# Antibody recognition of an anti-sigma-factor antagonist

The surface that this antibody Fv covers on its target, an anti-sigma-factor antagonist from Alphaproteobacteria, consists of helices and their adjoining loops. The heavy chain meets an acidic stretch with an exposed phenylalanine, while the light chain lies over a largely hydrophobic patch. All structures and binding effects described here come from a computational model's assessment of the interface, and none is measured.

Target: MKYRFDERGDTLYVNVSDVLTFEDHEVFNPVIQEIEDGPAANVVVDLQELKTVDSAGIGLLLLANDRAKKKGKSFKISNLQGHVAVVAELFKFDQLVDVIN

Starting design: VH: QVQLVQSGAEVKKPGASVKVSCKASGYTFTDYAIHWVRQAPGQGLEWMGYIIPKTGGTKYAQNFQDRVTMTRDTSISTAYMELSRLRSDDTAVYYCARNGEDGYEDGFGYWGQGTTVTVSS VL: DIVMSQSPSSLSASVGDRVTITCKSSQSISLYPGAPPLLAWYQQKPGKSPKLLIYWNSIRASGVPDRFSGSGSGTDFTLTISSLQPEDFATYYCQQTRPPYTFGQGTKLEIK

Structure prediction before any mutation:
Amino acid sequence: MKYRFDERGDTLYVNVSDVLTFEDHEVFNPVIQEIEDGPAANVVVDLQELKTVDSAGIGLLLLANDRAKKKGKSFKISNLQGHVAVVAELFKFDQLVDVIN
Amino acid sequence: QVQLVQSGAEVKKPGASVKVSCKASGYTFTDYAIHWVRQAPGQGLEWMGYIIPKTGGTKYAQNFQDRVTMTRDTSISTAYMELSRLRSDDTAVYYCARNGEDGYEDGFGYWGQGTTVTVSS
Amino acid sequence: DIVMSQSPSSLSASVGDRVTITCKSSQSISLYPGAPPLLAWYQQKPGKSPKLLIYWNSIRASGVPDRFSGSGSGTDFTLTISSLQPEDFATYYCQQTRPPYTFGQGTKLEIK
Repeated sequence: MKYRFDERGDTLYVNVSDVLTFEDHEVFNPVIQEIEDGPAANVVVDLQELKTVDSAGIGLLLLANDRAKKKGKSFKISNLQGHVAVVAELFKFDQLVDVIN
Repeated sequence: QVQLVQSGAEVKKPGASVKVSCKASGYTFTDYAIHWVRQAPGQGLEWMGYIIPKTGGTKYAQNFQDRVTMTRDTSISTAYMELSRLRSDDTAVYYCARNGEDGYEDGFGYWGQGTTVTVSS
Repeated sequence: DIVMSQSPSSLSASVGDRVTITCKSSQSISLYPGAPPLLAWYQQKPGKSPKLLIYWNSIRASGVPDRFSGSGSGTDFTLTISSLQPEDFATYYCQQTRPPYTFGQGTKLEIK
């Protein structure tokens, strides 16, 4: 898993790319930390460049959502497409997280 | 093509150790965990643990925690499983395995050919 | 550890039969209510490595014929082979895929 931060106004954009799987628990910790403790009031996790996700990867995105909400921040997922959109549908992800295009 | 090629059969005495290798090819070795699974003769499958090649981080099944060590050498795309203080009931085929990427990832889609370890007195 | 229990231990069937194999978990294996159960099914022939058939309870792995299907919810799961072929005689294992991973004890499917 690779990621990039981009702040625009009061919104943190997190671009997540390649694969997000069981292996990425530790690599994802800096993303969680920035969401929790960073200055942005709004978080958008952009999945446009994400090729594959597994059940642990879904769990990491839900953890990020929970941590943002506990800090009173908005949290949204953008650009669910391809394989990742199929997985998100199977896990009913849009019932738990705000999804935008 | 993804391939996992394991080292050859081993015969050991009780109390010895065995180290099995698993050489990966056809993908970026550091992107996927390597799991180890064993199967005693006529028995089912038993998960032993995994190693994360990028970090060297490991998780072991409780039954093996005190006797198993998993390592890797990223320069040759090879994972290793060492089992110490062998007993006769450690006689088994030992597999390395990786999660499948085409199969939406929660199952072991790729397996080594297996390494037979025989422990006899 | 989550215990996975398969039944039956063995069964005999003929080519063309519909066969069901069951797997029961000692607790929930879903991330949350309504999520797919984290369950895989494997086929293993004598002297061969296991082959992944099904993951997330109902999704066929690439190249797996559509006569194989998985279903179930809660703690009770089923692998169904809708019309047995000669190549389907093997041992079948379920696996829960929340670490630490655990397998069922296997079901041997034999030709009648």

Numbering is sequential along each chain. The prefixes H: and L: mark the binder's heavy and light chains, and unprefixed residues belong to the target. Each round modifies the running best and is compared with it.

1. H:Y32R replaces a CDR-H1 tyrosine whose backbone hydrogen-bonds to Glu23. Computed binding goes up, and the swap is kept. The arginine only grazes Glu23, so the gain may reflect general attraction to this acidic region.

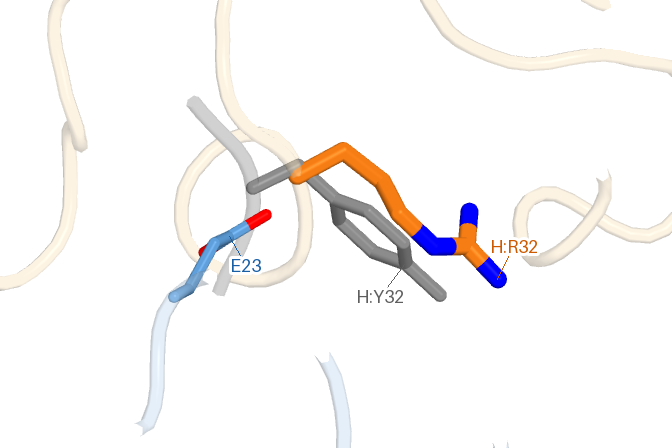
H:Y32R beside Glu23, with the old side chain gray, the new one orange and target residues blue. Each close-up shows one of several predicted models, with close polar atoms joined by dashes; a bond that most other predictions lack is treated as absent in the text.

2. H:D106E lengthens a CDR-H3 aspartate that hydrogen-bonds to Ser55 near the similarly charged Asp54. The variant is a better predicted binder and becomes the running best. Glutamate remains near Asp54 but bonds to both the side chain and backbone of Ser55, perhaps helped by its reach. Among other shifts, salt bridges form from H:Arg32 to Glu23 and from H:Lys54 to Asp24.

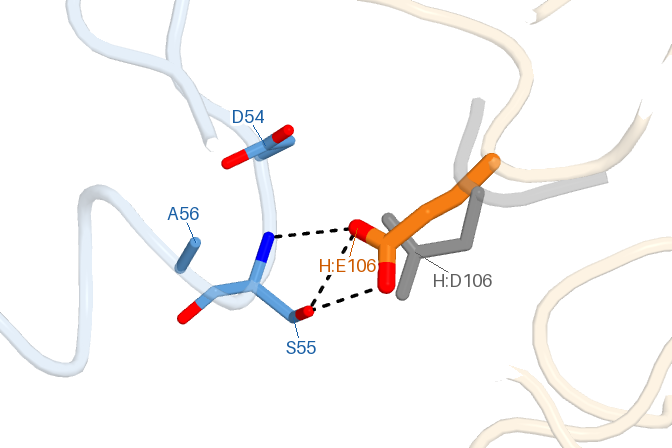
H:D106E with Asp54, Ser55 and Ala56.

3. L:Y32W alters a CDR-L1 tyrosine that rests against Leu62 and Leu96 and hydrogen-bonds to the Phe91 backbone. The swap is predicted to impair binding and is dropped. Tryptophan contacts Ile58, Leu62, Phe91 and Leu96 but lacks the hydrogen bond, suggesting that extra hydrophobic contact cannot replace it.

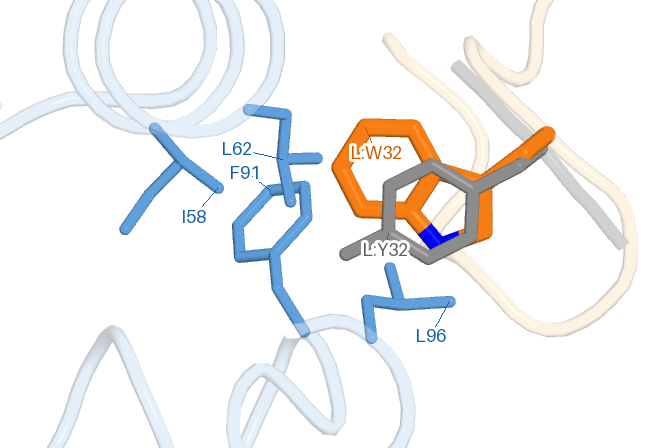
L:Y32W among Ile58, Leu62, Phe91 and Leu96.

4. H:T55R and L:W56R replace a CDR-H2 threonine hydrogen-bonded to Glu26 and a CDR-L2 tryptophan lying against Asp54, Val87, Leu90 and Phe91. Computed binding falls sharply, and the pair is discarded. The complex cannot be modelled reliably. Placing a charge on the hydrophobic patch is a plausible cause, although this round cannot separate the swaps.

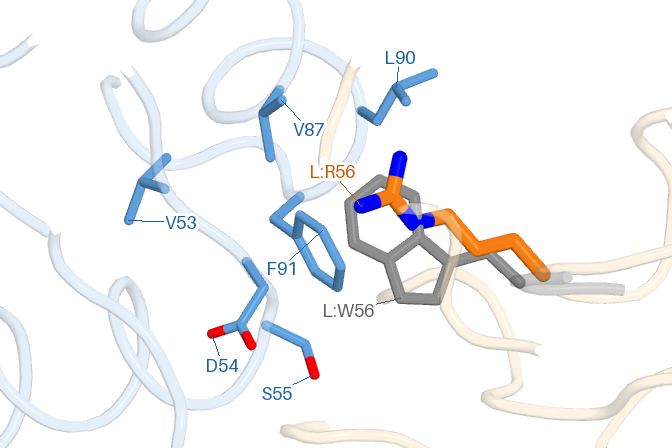
L:W56R with Asp54, Val87, Leu90 and Phe91.

5. L:Y32G removes the ring that contacts Leu62, Leu96 and the Phe91 backbone, while L:G34V enlarges a glycine that brushes Lys92. The result is a far poorer predicted binder and is set aside. Its placement on the target is uncertain, but either lost tyrosine contacts or a distorted loop could be responsible.

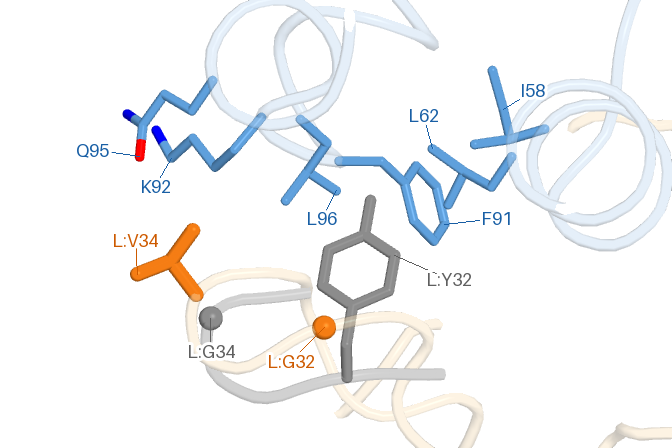
L:Y32G and L:G34V near Leu62, Phe91, Lys92 and Leu96.

6. H:D31E extends a CDR-H1 aspartate in marginal contact with Glu23. Predicted binding is essentially unchanged, so aspartate stays. The glutamate approaches the like charge of Asp18, apparently at little cost in this peripheral position.

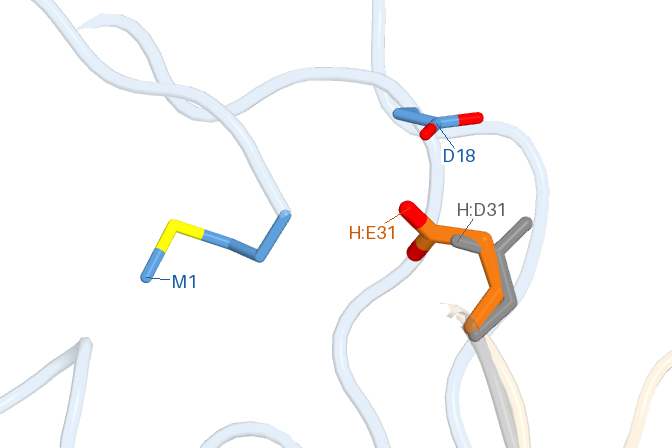
H:D31E with Met1 and Asp18.

7. L:P99Y replaces a CDR-L3 proline that leans on Phe22. The designs are about level by the score, and proline is retained. Tyrosine finds no stable target contact, which suggests that the proline's contact is dispensable.

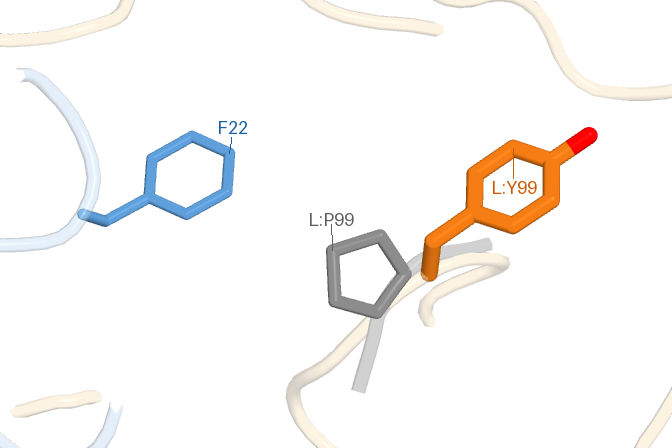
L:P99Y with Phe22.

8. H:G103K adds a side chain where CDR-H3 skims Thr21, Thr52, Val53 and Asp54. The swap is computed to be unfavorable and is not kept. Lysine reaches Val19, but the salt bridges to Glu23 and Asp24 and the L:Pro99 contact with Phe22 disappear. Its bulk may displace the surrounding loops.

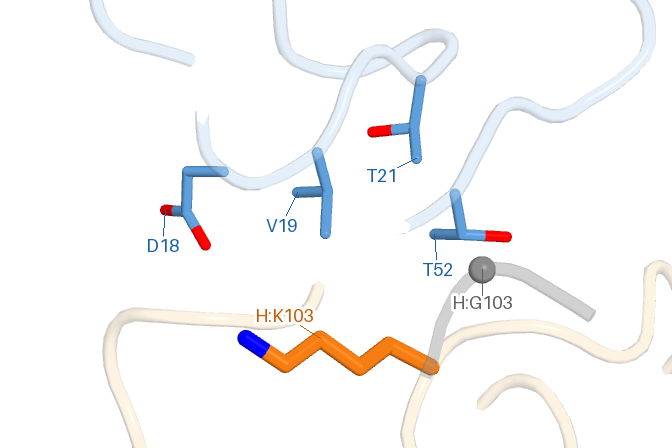
H:G103K with Asp18, Val19, Thr21 and Thr52.

9. L:P36S changes a CDR-L1 proline seated on Leu90 and Phe91. Computed binding goes down, leaving the running best unchanged. Serine keeps both contacts and adds a backbone-to-backbone hydrogen bond with Leu90, while the distant Asp24 bridge is lost. The local contacts do not explain the decline, though proline's rigidity may matter.

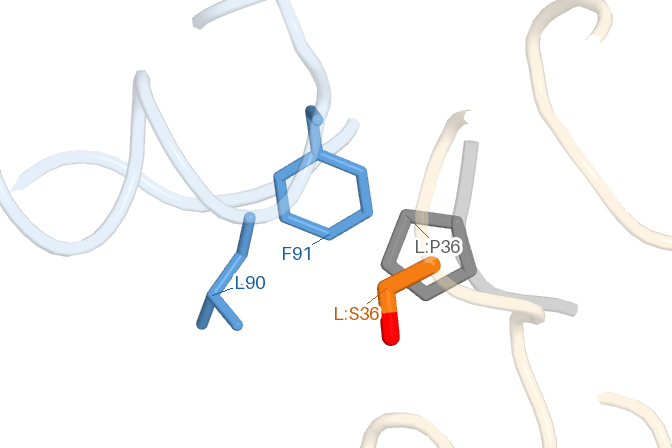
L:P36S against Leu90 and Phe91.

10. H:A33N and L:I59W come together. The CDR-H1 alanine contacts Phe22 and Glu23, bonding to the latter through its backbone, and the CDR-L2 isoleucine touches Leu90. The pair is inferior by the score and is dropped. Asparagine holds Glu23 but loses Phe22, whereas tryptophan spreads across Val86, Val87 and Leu90. Either larger residue could disturb the fit.

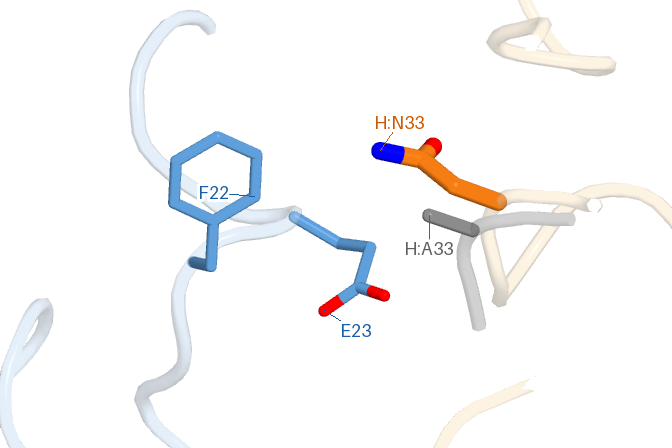
H:A33N beside Phe22 and Glu23.

11. H:A33K alone replaces the same alanine against Phe22 and Glu23. It is predicted to impair binding severely, and alanine remains. Lysine preserves the contacts and forms a salt bridge with Glu23, but H:Arg32 and H:Lys54 lose theirs. It probably crowds a small site and competes with the neighboring arginine.

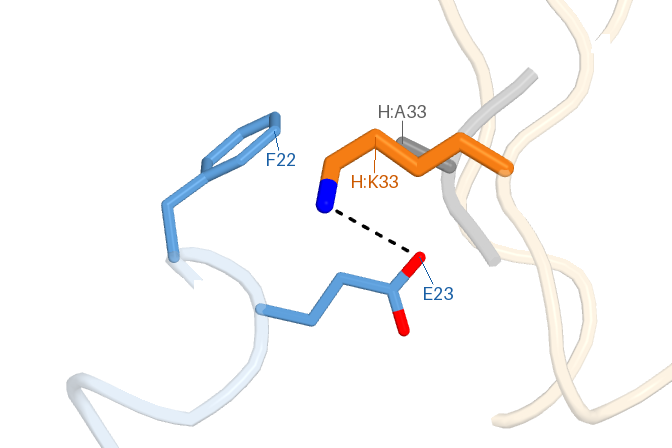
H:A33K beside Phe22 and Glu23.

12. L:Y32H exchanges the tyrosine that touches Leu62 and Leu96 and bonds to the Phe91 backbone. Computed binding holds about steady, and tyrosine stays. Histidine contacts Lys92 and Leu96 and preserves the hydrogen bond. Taken with round 3, this suggests that the bond matters more than ring size.

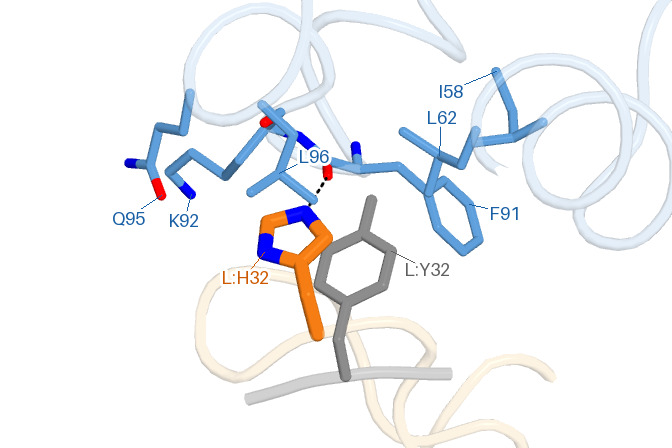
L:Y32H with Leu62, Phe91, Lys92 and Leu96.

13. H:T55R, now on its own, replaces the threonine bonded to Glu26. It is computed to be favorable and is carried forward. Arginine only brushes Glu26 and Val27, and the Glu23 and Asp24 bridges vanish, so the contacts offer no clear explanation. Longer-range attraction may contribute. The result points to L:W56R as the likely liability in round 4.

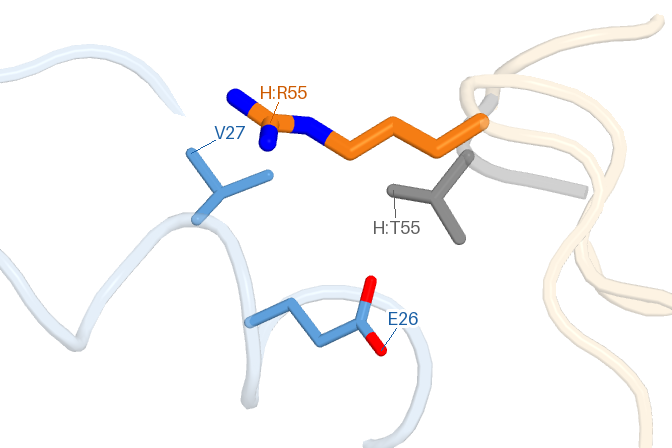
H:T55R near Glu26 and Val27.

14. H:I52S shrinks a CDR-H2 isoleucine lying against Glu23. This gives a poorer predicted binder, which is discarded. Serine hydrogen-bonds to Glu23, but H:Glu106 and L:Trp56 lose their packing against Asp54, and L:Pro99 leaves Phe22. The isoleucine's bulk may help seat the wider interface.

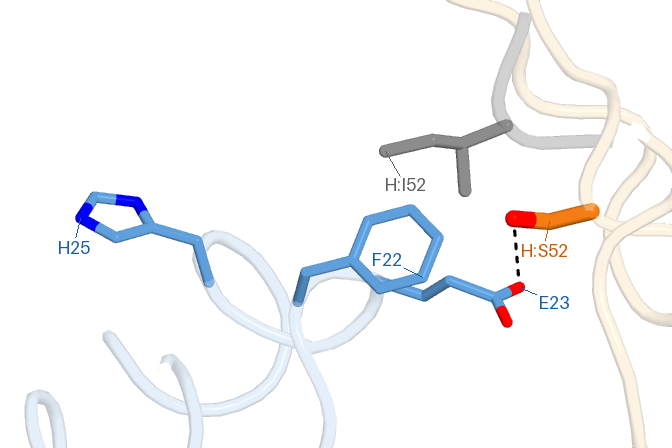
H:I52S with Phe22, Glu23 and His25.

15. L:Y32F removes the hydroxyl from the tyrosine bonded to the Phe91 backbone, and L:P99G replaces the proline on Phe22. The pair is far inferior by the score, and neither is kept. Phenylalanine contacts Leu62, Phe91 and Leu96 without the bond, while glycine makes no lasting contact. The missing bond fits earlier rounds, but a more flexible CDR-L3 could also contribute.

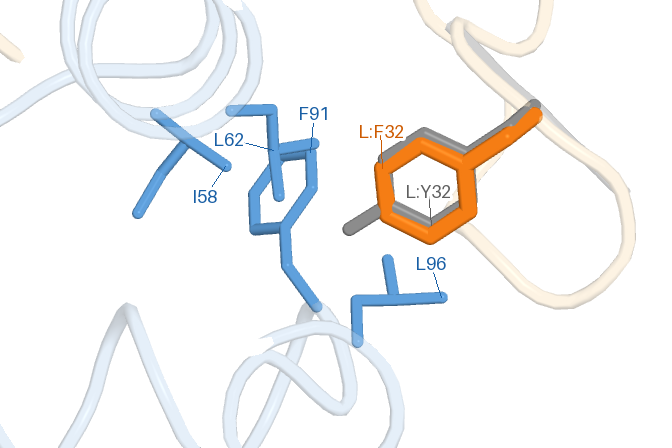
L:Y32F among Ile58, Leu62, Phe91 and Leu96.

16. H:R55W replaces the arginine grazing Glu26 and Val27, and H:D102R reverses the charge of a CDR-H3 aspartate with no consistent target contact. Predicted binding hardly moves, so the running best stands. Tryptophan rests on Val27, H:Arg102 skims Thr52, and H:Arg32 regains its Glu23 bridge. The swaps may each be neutral or may offset one another.

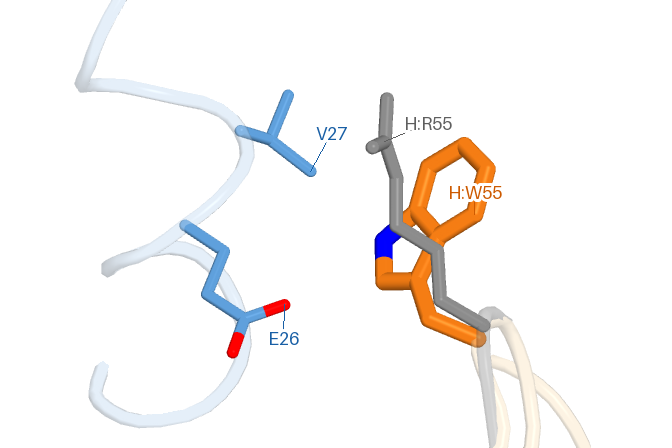
H:R55W near Glu26 and Val27.

17. H:G57T in CDR-H2 and H:E101R in CDR-H3 alter residues that lack stable target contacts. Together they are predicted to improve binding, and both are kept. Threonine sits against Glu26 and hydrogen-bonds to it, while H:Arg32 bonds to Thr21 and bridges to Glu23. H:Arg101 makes no persistent contact but may improve charge complementarity. Neither swap can be credited separately.

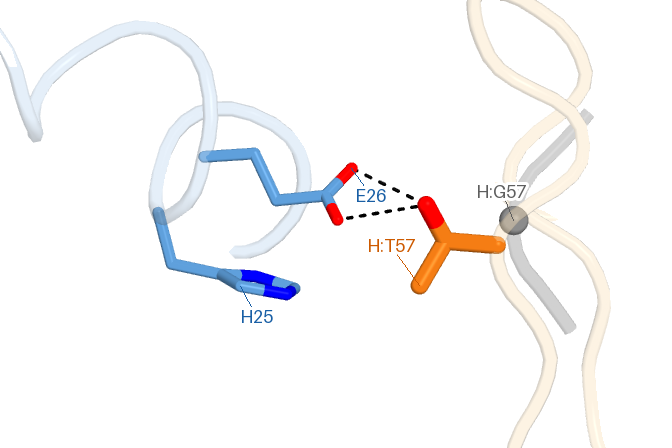
H:G57T with His25 and Glu26.

The overall best design carries H:Y32R, H:T55R, H:G57T, H:E101R and H:D106E with an unchanged light chain. It is a far better predicted binder than the starting design, and its interface is modelled with confidence.

Final design: VH: QVQLVQSGAEVKKPGASVKVSCKASGYTFTDRAIHWVRQAPGQGLEWMGYIIPKRGTTKYAQNFQDRVTMTRDTSISTAYMELSRLRSDDTAVYYCARNGRDGYEEGFGYWGQGTTVTVSS VL: DIVMSQSPSSLSASVGDRVTITCKSSQSISLYPGAPPLLAWYQQKPGKSPKLLIYWNSIRASGVPDRFSGSGSGTDFTLTISSLQPEDFATYYCQQTRPPYTFGQGTKLEIK

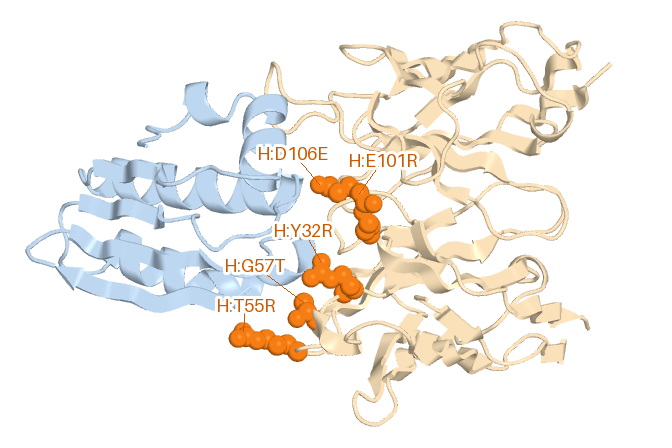
The final complex, with the target pale blue, the binder pale orange and the changed side chains as orange spheres.

On the target's acidic side, the predictions favor arginine at H:32 and H:55, near Glu23 and Glu26, and glutamate at H:106 to hydrogen-bond with Ser55. Threonine at H:57 and arginine at H:101 are favored as a pair. Positive charge appears useful only where there is room, since alanine at H:33 and glycine at H:103 are both preferred to lysine. At H:52, isoleucine is preferred to the small, polar serine.

On the hydrophobic patch around Leu90 and Phe91, the predictions favor retaining L:Trp56, L:Pro36 and a ring at L:32 that hydrogen-bonds to the Phe91 backbone, either tyrosine or histidine. They argue against introducing charge into this patch, trading that hydrogen bond for bulk, or judging a swap by a new contact without considering what its neighbors lose.